A binder for this site on the YybH family protein from Bradyrhizobium sp. dw_78 faced a mixed chemical problem. The surface combined leucine, valine, proline and phenylalanine with charged and polar groups, so covering its hydrocarbon had to be reconciled with satisfying its hydrogen bonds.

Target sequence: MPKAYKITDPSQTNATFAKIFNEGRNVDAWVSLYEPDAVLFDGPNPVIGHEAIRKSLAGLTNVPGAIETKVNFVGVNGDIALVRADYRFRHEGKITLTGSAIEVARRQPDGNWLFIIDHATGASVPSAWEAESGKA

Starting minibinder, 83 residues: EKKRYNIYVKFEGLSRRLEADEEELEKIKEQLRKVLETADPNSYTAKIAILIIIYALGDGYDITLDDDDDDDFSLEIEIEEEE

Every structure described here, and every gain or loss in binding, was computed rather than measured. Each variant was made from, and compared with, the best design up to that point, called the parent sequence. Mutations always refer to the binder, and the residues they contact belong to the target.

## Variant 1

In Q31→Y + T45→I + Y55→K + A56→W, the first mutation removed a helix 1 hydrogen bond to the backbone of target N62. On helix 2, T45 had hydrogen-bonded to D42 and S56, Y55 had rested on T96, and A56 on H91.

In the calculations, this set appeared to compromise binding severely. No reliable complex emerged. Isoleucine cannot replace threonine's side-chain hydrogen bonds, but any of the four mutations could have contributed.

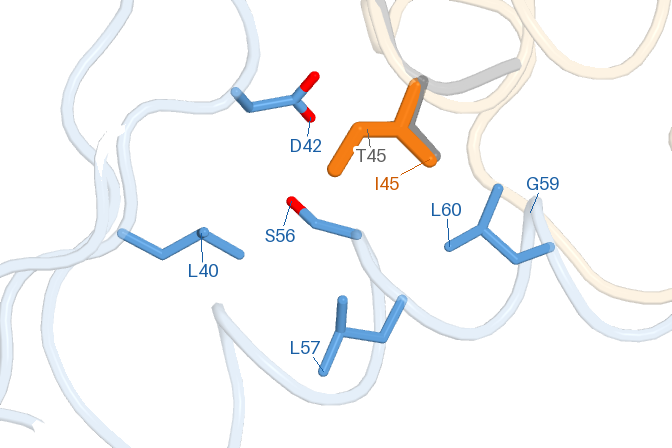
Binder T45→I near target D42, S56 and L60, with the old side chain gray, the new one orange and target residues blue. These views use one predicted model apiece and draw its polar contacts as dashes; the discussion ignores those that don't recur across predictions.

## Variant 2

Y44→R + A49→K + F73→L altered two helix 2 residues and a loop. Y44 had lain against target D42 and G43, A49 had grazed G59 and V63, and F73 had covered P44.

Introduced into the binder, these mutations gave a far lower predicted affinity. The model found no dependable placement, perhaps because lysine brought bulk and charge to a small, nonpolar space.

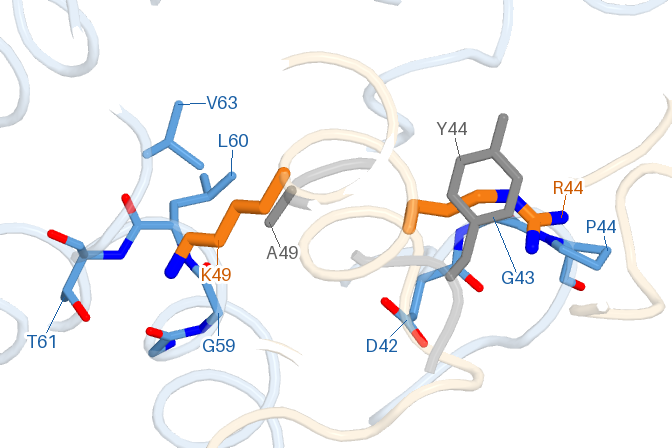
Y44→R + A49→K, laid onto the parent's pose, near target D42, G43, G59 and V63.

## Variant 3

Before T38→V + T45→N + I48→L + D70→S, T38 on helix 1 had hydrogen-bonded to target N62, T45 had bonded to D42 and S56, and I48 had touched L97. D70, in a loop, had no steady partner.

This binder was predicted to stick better than the parent sequence and replaced it. V38 met A58, L48 stayed on L97, and N45 kept threonine's hydrogen bonds. Binder S43 gained a bond to D42, and A49 settled against L60. Closer packing around preserved polar contacts may explain the gain, though no mutation was tested alone.

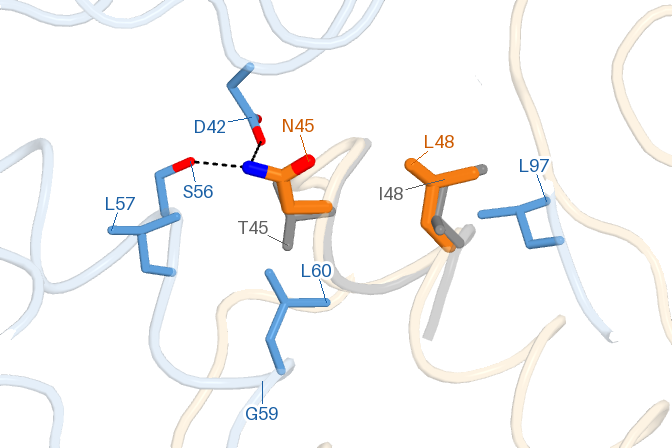
T45→N + I48→L beside target D42, S56, L60 and L97.

## Variant 4

V35→F + A49→K + A56→D + D71→Y replaced residues that had touched target N62, L60, H91 and K135, respectively.

Computed binding fell sharply, and no credible complex formed. Both helix 2 alanines had become charged, and burying charge against a leucine or a histidine ring could have been costly.

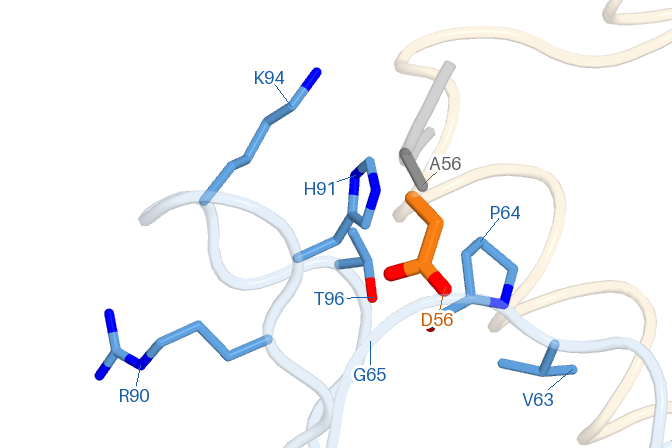
A56→D, laid onto the parent's pose, near target P64, H91 and K94.

## Variant 5

In K34→Y + I52→V + D71→Y + F73→L, K34 on helix 1 had contacted target N62, and I52 on helix 2 had reached V63, F89 and L97. D71 had touched K135, and F73 had touched P44.

The modelled affinity was greatly reduced. Y34 lost the backbone hydrogen bond to N62, Y71 found no steady partner, and L73 stayed on P44. V52 gained T96 but no longer reached F89, suggesting that valine underfilled this hydrophobic patch.

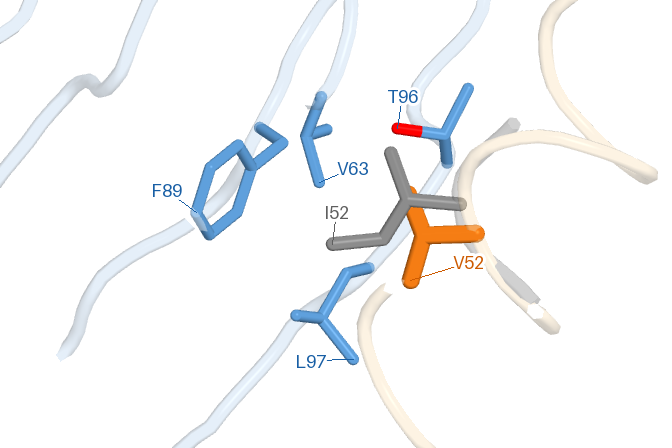
I52→V among target V63, F89, T96 and L97.

## Variant 6

L14→R + I53→T + D66→E + F73→T changed two strand residues without steady target contacts, L14 and D66. I53 on helix 2 had only brushed target N62, V63 and P64, while F73 had covered P44.

The variant was expected to bind better and became the parent sequence. T53 and binder Q31 now packed against P64, V35 against G59, and N45 against L60. T73 left P44, and S43 lost its bond to D42. The smaller threonine at 53 may have let the helices seat more closely.

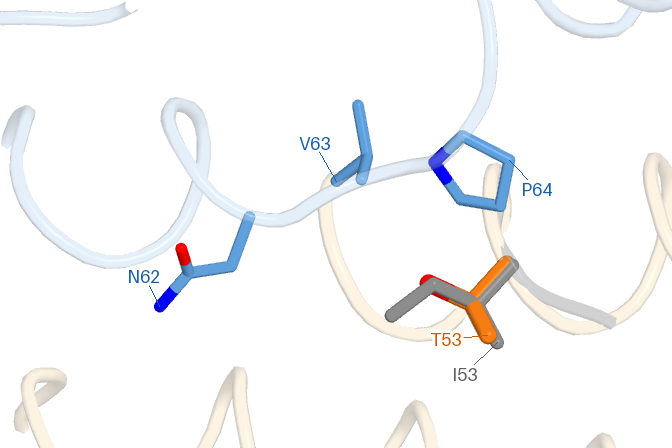
I53→T beside target N62, V63 and P64.

## Variant 7

V35→L + Y44→F + A49→L + T53→I were all on the helices. V35 had touched target G59 and N62, Y44 had covered D42 through P44, A49 had met L60, and T53 had met P64.

Binding appeared to suffer badly in the model, which gave no trustworthy pose. Leucine at 49 added bulk without charge, so size alone might matter there, although the other mutations clouded the comparison.

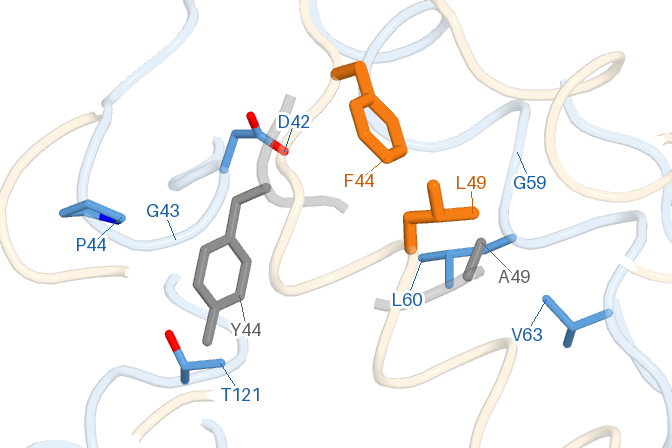
Y44→F + A49→L, laid onto the parent's pose, near target D42, P44, L60 and V63.

## Variant 8

Before K34→E + S43→N + L48→F + D68→S, the K34 backbone had bonded to target N62, loop residue S43 had skimmed D42, and L48 had rested on L97. D68 had no lasting contact.

Together these gave a much weaker predicted affinity and no reliable docking. A rigid ring may have fitted poorly at 48, where leucine and isoleucine had both been accommodated.

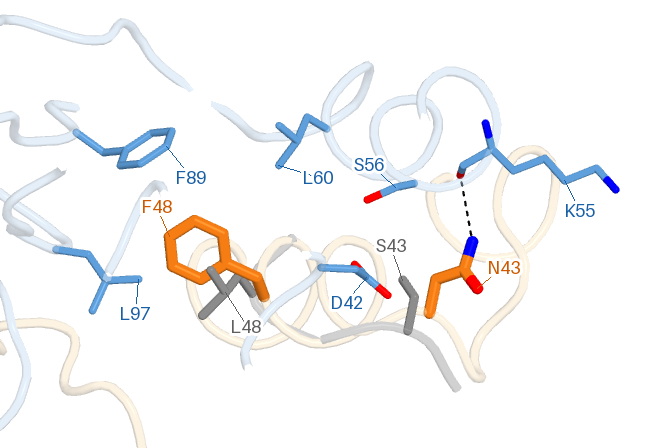
L48→F + S43→N near target D42, F89 and L97.

## Variant 9

V35→P + V38→F + N45→G + T73→F replaced the valines lying on target G59, N62 and A58, and the asparagine bonded to D42 and S56. T73 had no steady partner.

This binder was predicted to hold far less well than the parent sequence, and its placement was unresolved. Proline and glycine both tend to destabilize helices, and glycine also removed side-chain hydrogen bonding.

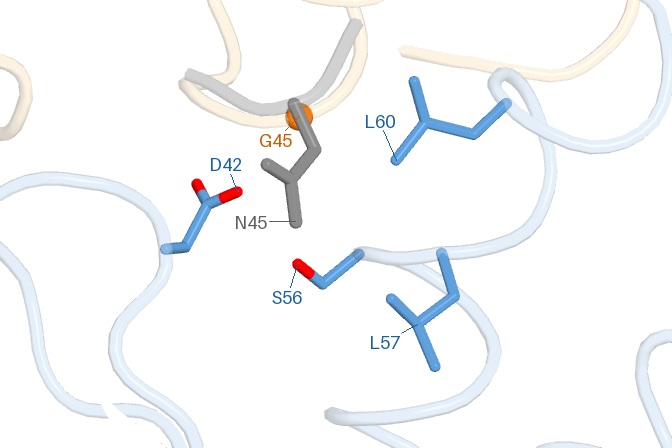
N45→G, laid onto the parent's pose, near target D42, S56 and L60.

## Variant 10

In Q31→L + A56→G + D71→Y, Q31 had bonded to the backbone of target N62 and touched P64. A56 had packed against P64 and H91, while D71 was by then free of steady contacts.

The calculations indicated a large loss of binding. Y71 reached P126 and A131, but L31 and G56 only grazed the target. Losing an amide and a well-placed methyl group probably outweighed the new loop contacts.

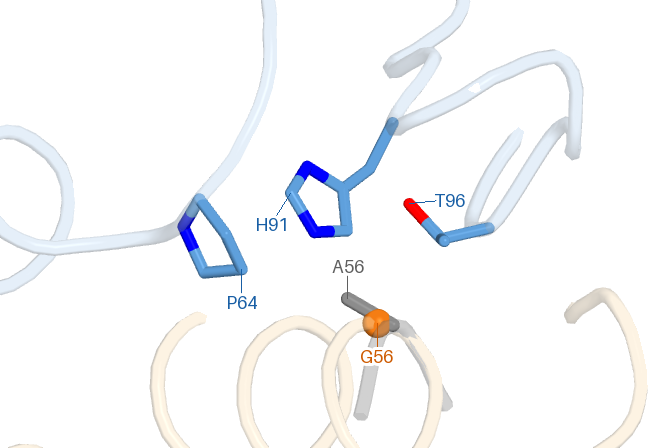
A56→G near target P64, H91 and T96.

## Variant 11

K34→R + A56→R + L57→I + D68→G changed the residue backbone-bonded to target N62, the alanine against P64 and H91, a leucine on P64, and an unengaged loop aspartate.

Predicted affinity dropped steeply. R34 kept its bond and R56 formed a salt bridge with E92, but the binder shifted. I57 left P64, and helix 1 lost packing on A58, G59 and P64. The ion pair apparently could not compensate.

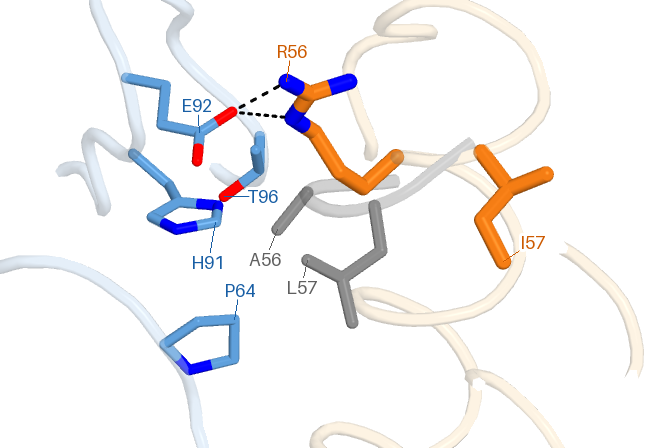
A56→R + L57→I near target P64, H91 and E92.

## Variant 12

Before V38→I + A56→I + L57→V + S70→I, V38 had touched target A58, A56 and L57 had shared P64, and S70 had made little contact.

The variant was modelled as binding much worse than the parent sequence. I56 touched P64, H91 and T96, yet the binder moved, V57 disengaged, and helix 1 lost several contacts. Even nonpolar bulk at 56 may have acted as a wedge.

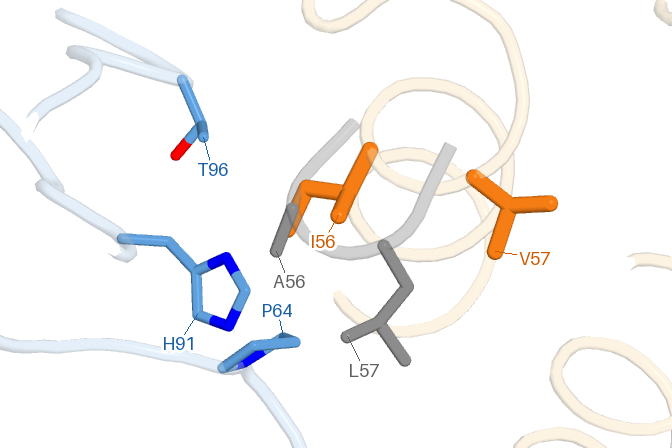
A56→I + L57→V beside target P64, H91 and T96.

## Variant 13

K34→Q + V38→S + T53→F + A56→Q replaced residues contacting target N62, A58, P64 and the P64–H91 pair, respectively.

Computed binding was strongly impaired. S38 bonded to N62 and Q56 to H91, but the pose changed, F53 found no steady partner, and binder N45 lost its side-chain bond to D42. The new hydrogen bonds seemed to come at the expense of overall fit.

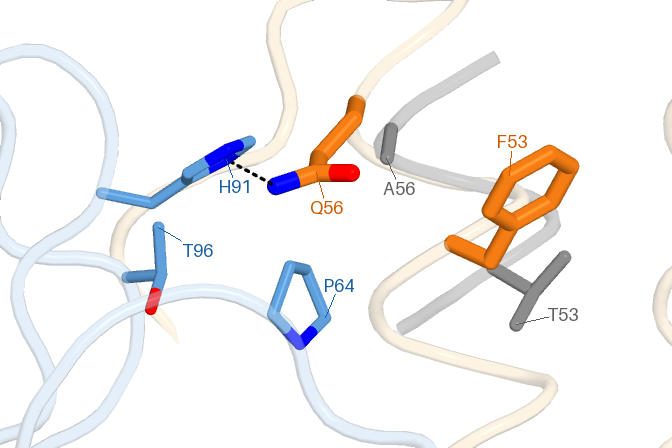
A56→Q + T53→F near target P64, H91 and T96, with the parent laid onto the new pose.

## Variant 14

In Y55→F + D59→S + D62→I, Y55 had packed on target T96 and bonded through its backbone to K94. The two aspartates, in the loop after helix 2, had no steady contacts.

These mutations improved the predicted affinity, making this the parent sequence. F55 preserved both interactions, so the hydroxyl looked dispensable. Binder I62 packed against K94 and the G60 backbone bonded to it, although T53 left P64. Lysine's long hydrocarbon stem plausibly suited isoleucine.

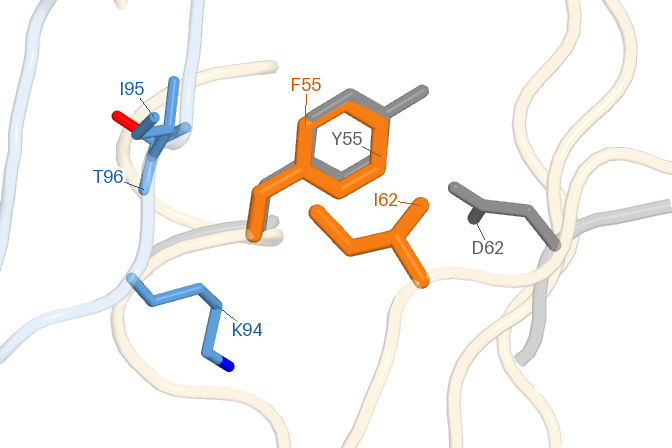
Y55→F + D62→I beside target K94, I95 and T96.

## Variant 15

Before F55→H + G58→A + S70→Y, the backbones of F55 and loop residue G58 had both bonded to target K94, and S70 had brushed A136.

This binder was expected to stick less well than the parent sequence. H55 added a bond to the T96 backbone, but A58 lost glycine's bond to K94, and Y70 found no partner. The loop may have needed a conformation most accessible to glycine.

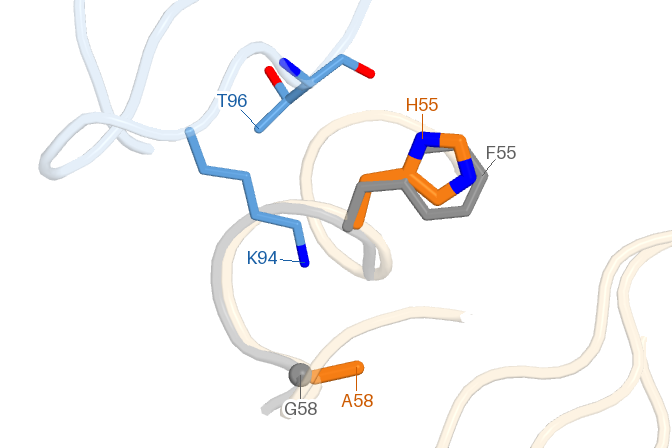
F55→H + G58→A beside target K94 and T96.

## Variant 16

V35→Q + N45→K + S59→Y replaced the valine on target G59 and N62, the asparagine bonded to D42 and S56, and a serine skimming K94.

The model showed a large decline in binding. Q35 and K45 bonded to the backbones of N62 and F41, respectively, but the side-chain bonds to D42 and S56 vanished, as did some packing on A58, P44 and L60. The longer side chains probably disturbed a close fit.

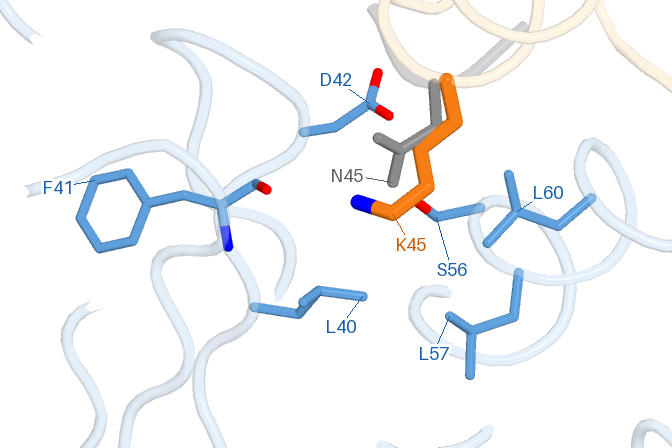
N45→K near target F41, D42, S56 and L60.

## The resulting design

Variant 14, which also carried the mutations of variants 3 and 6, was the best overall. It was predicted to bind far better than the starting design, with a confidently modelled interface.

Final sequence: EKKRYNIYVKFEGRSRRLEADEEELEKIKEQLRKVLEVADPNSYNAKLAILITIFALGSGYIITLEDDDSDDTSLEIEIEEEE

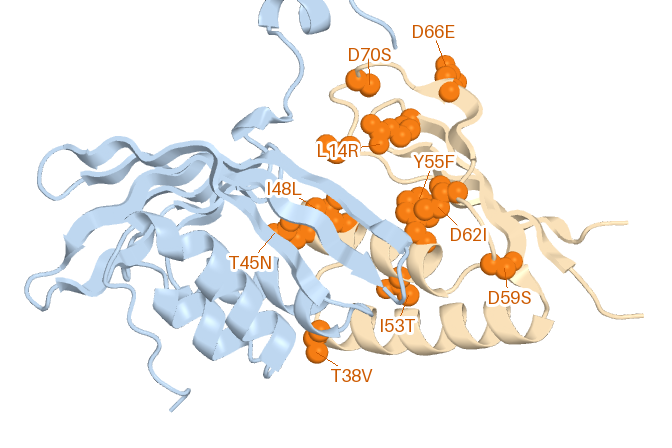
The final complex, with the target pale blue, the binder pale orange and side chains that differ from the start as orange spheres.

Because mutations came in groups, preferences at single positions remained inferences. The predictions favored a helix 2 with Y44 over target D42 through P44, a short polar residue at 45 bonding to D42 and S56, and aliphatic L48 and I52 covering V63, F89 and L97. Alanines at 49 and 56 fitted against L60, P64 and H91, with L57 also on P64. On helix 1, they favored Q31 bonding to target N62 and compact valines at 35 and 38. Target K94 was best served by backbone bonds from binder F55, G58 and G60, with I62 alongside.

The predictions disfavored bulk or charge at 35 and 49, shortening I52, and removing the hydrogen bonds at 31 or 45. Every variant that replaced A56, whether with something larger or smaller, fared far worse, and a new salt bridge or hydrogen bond did not rescue a displaced binder.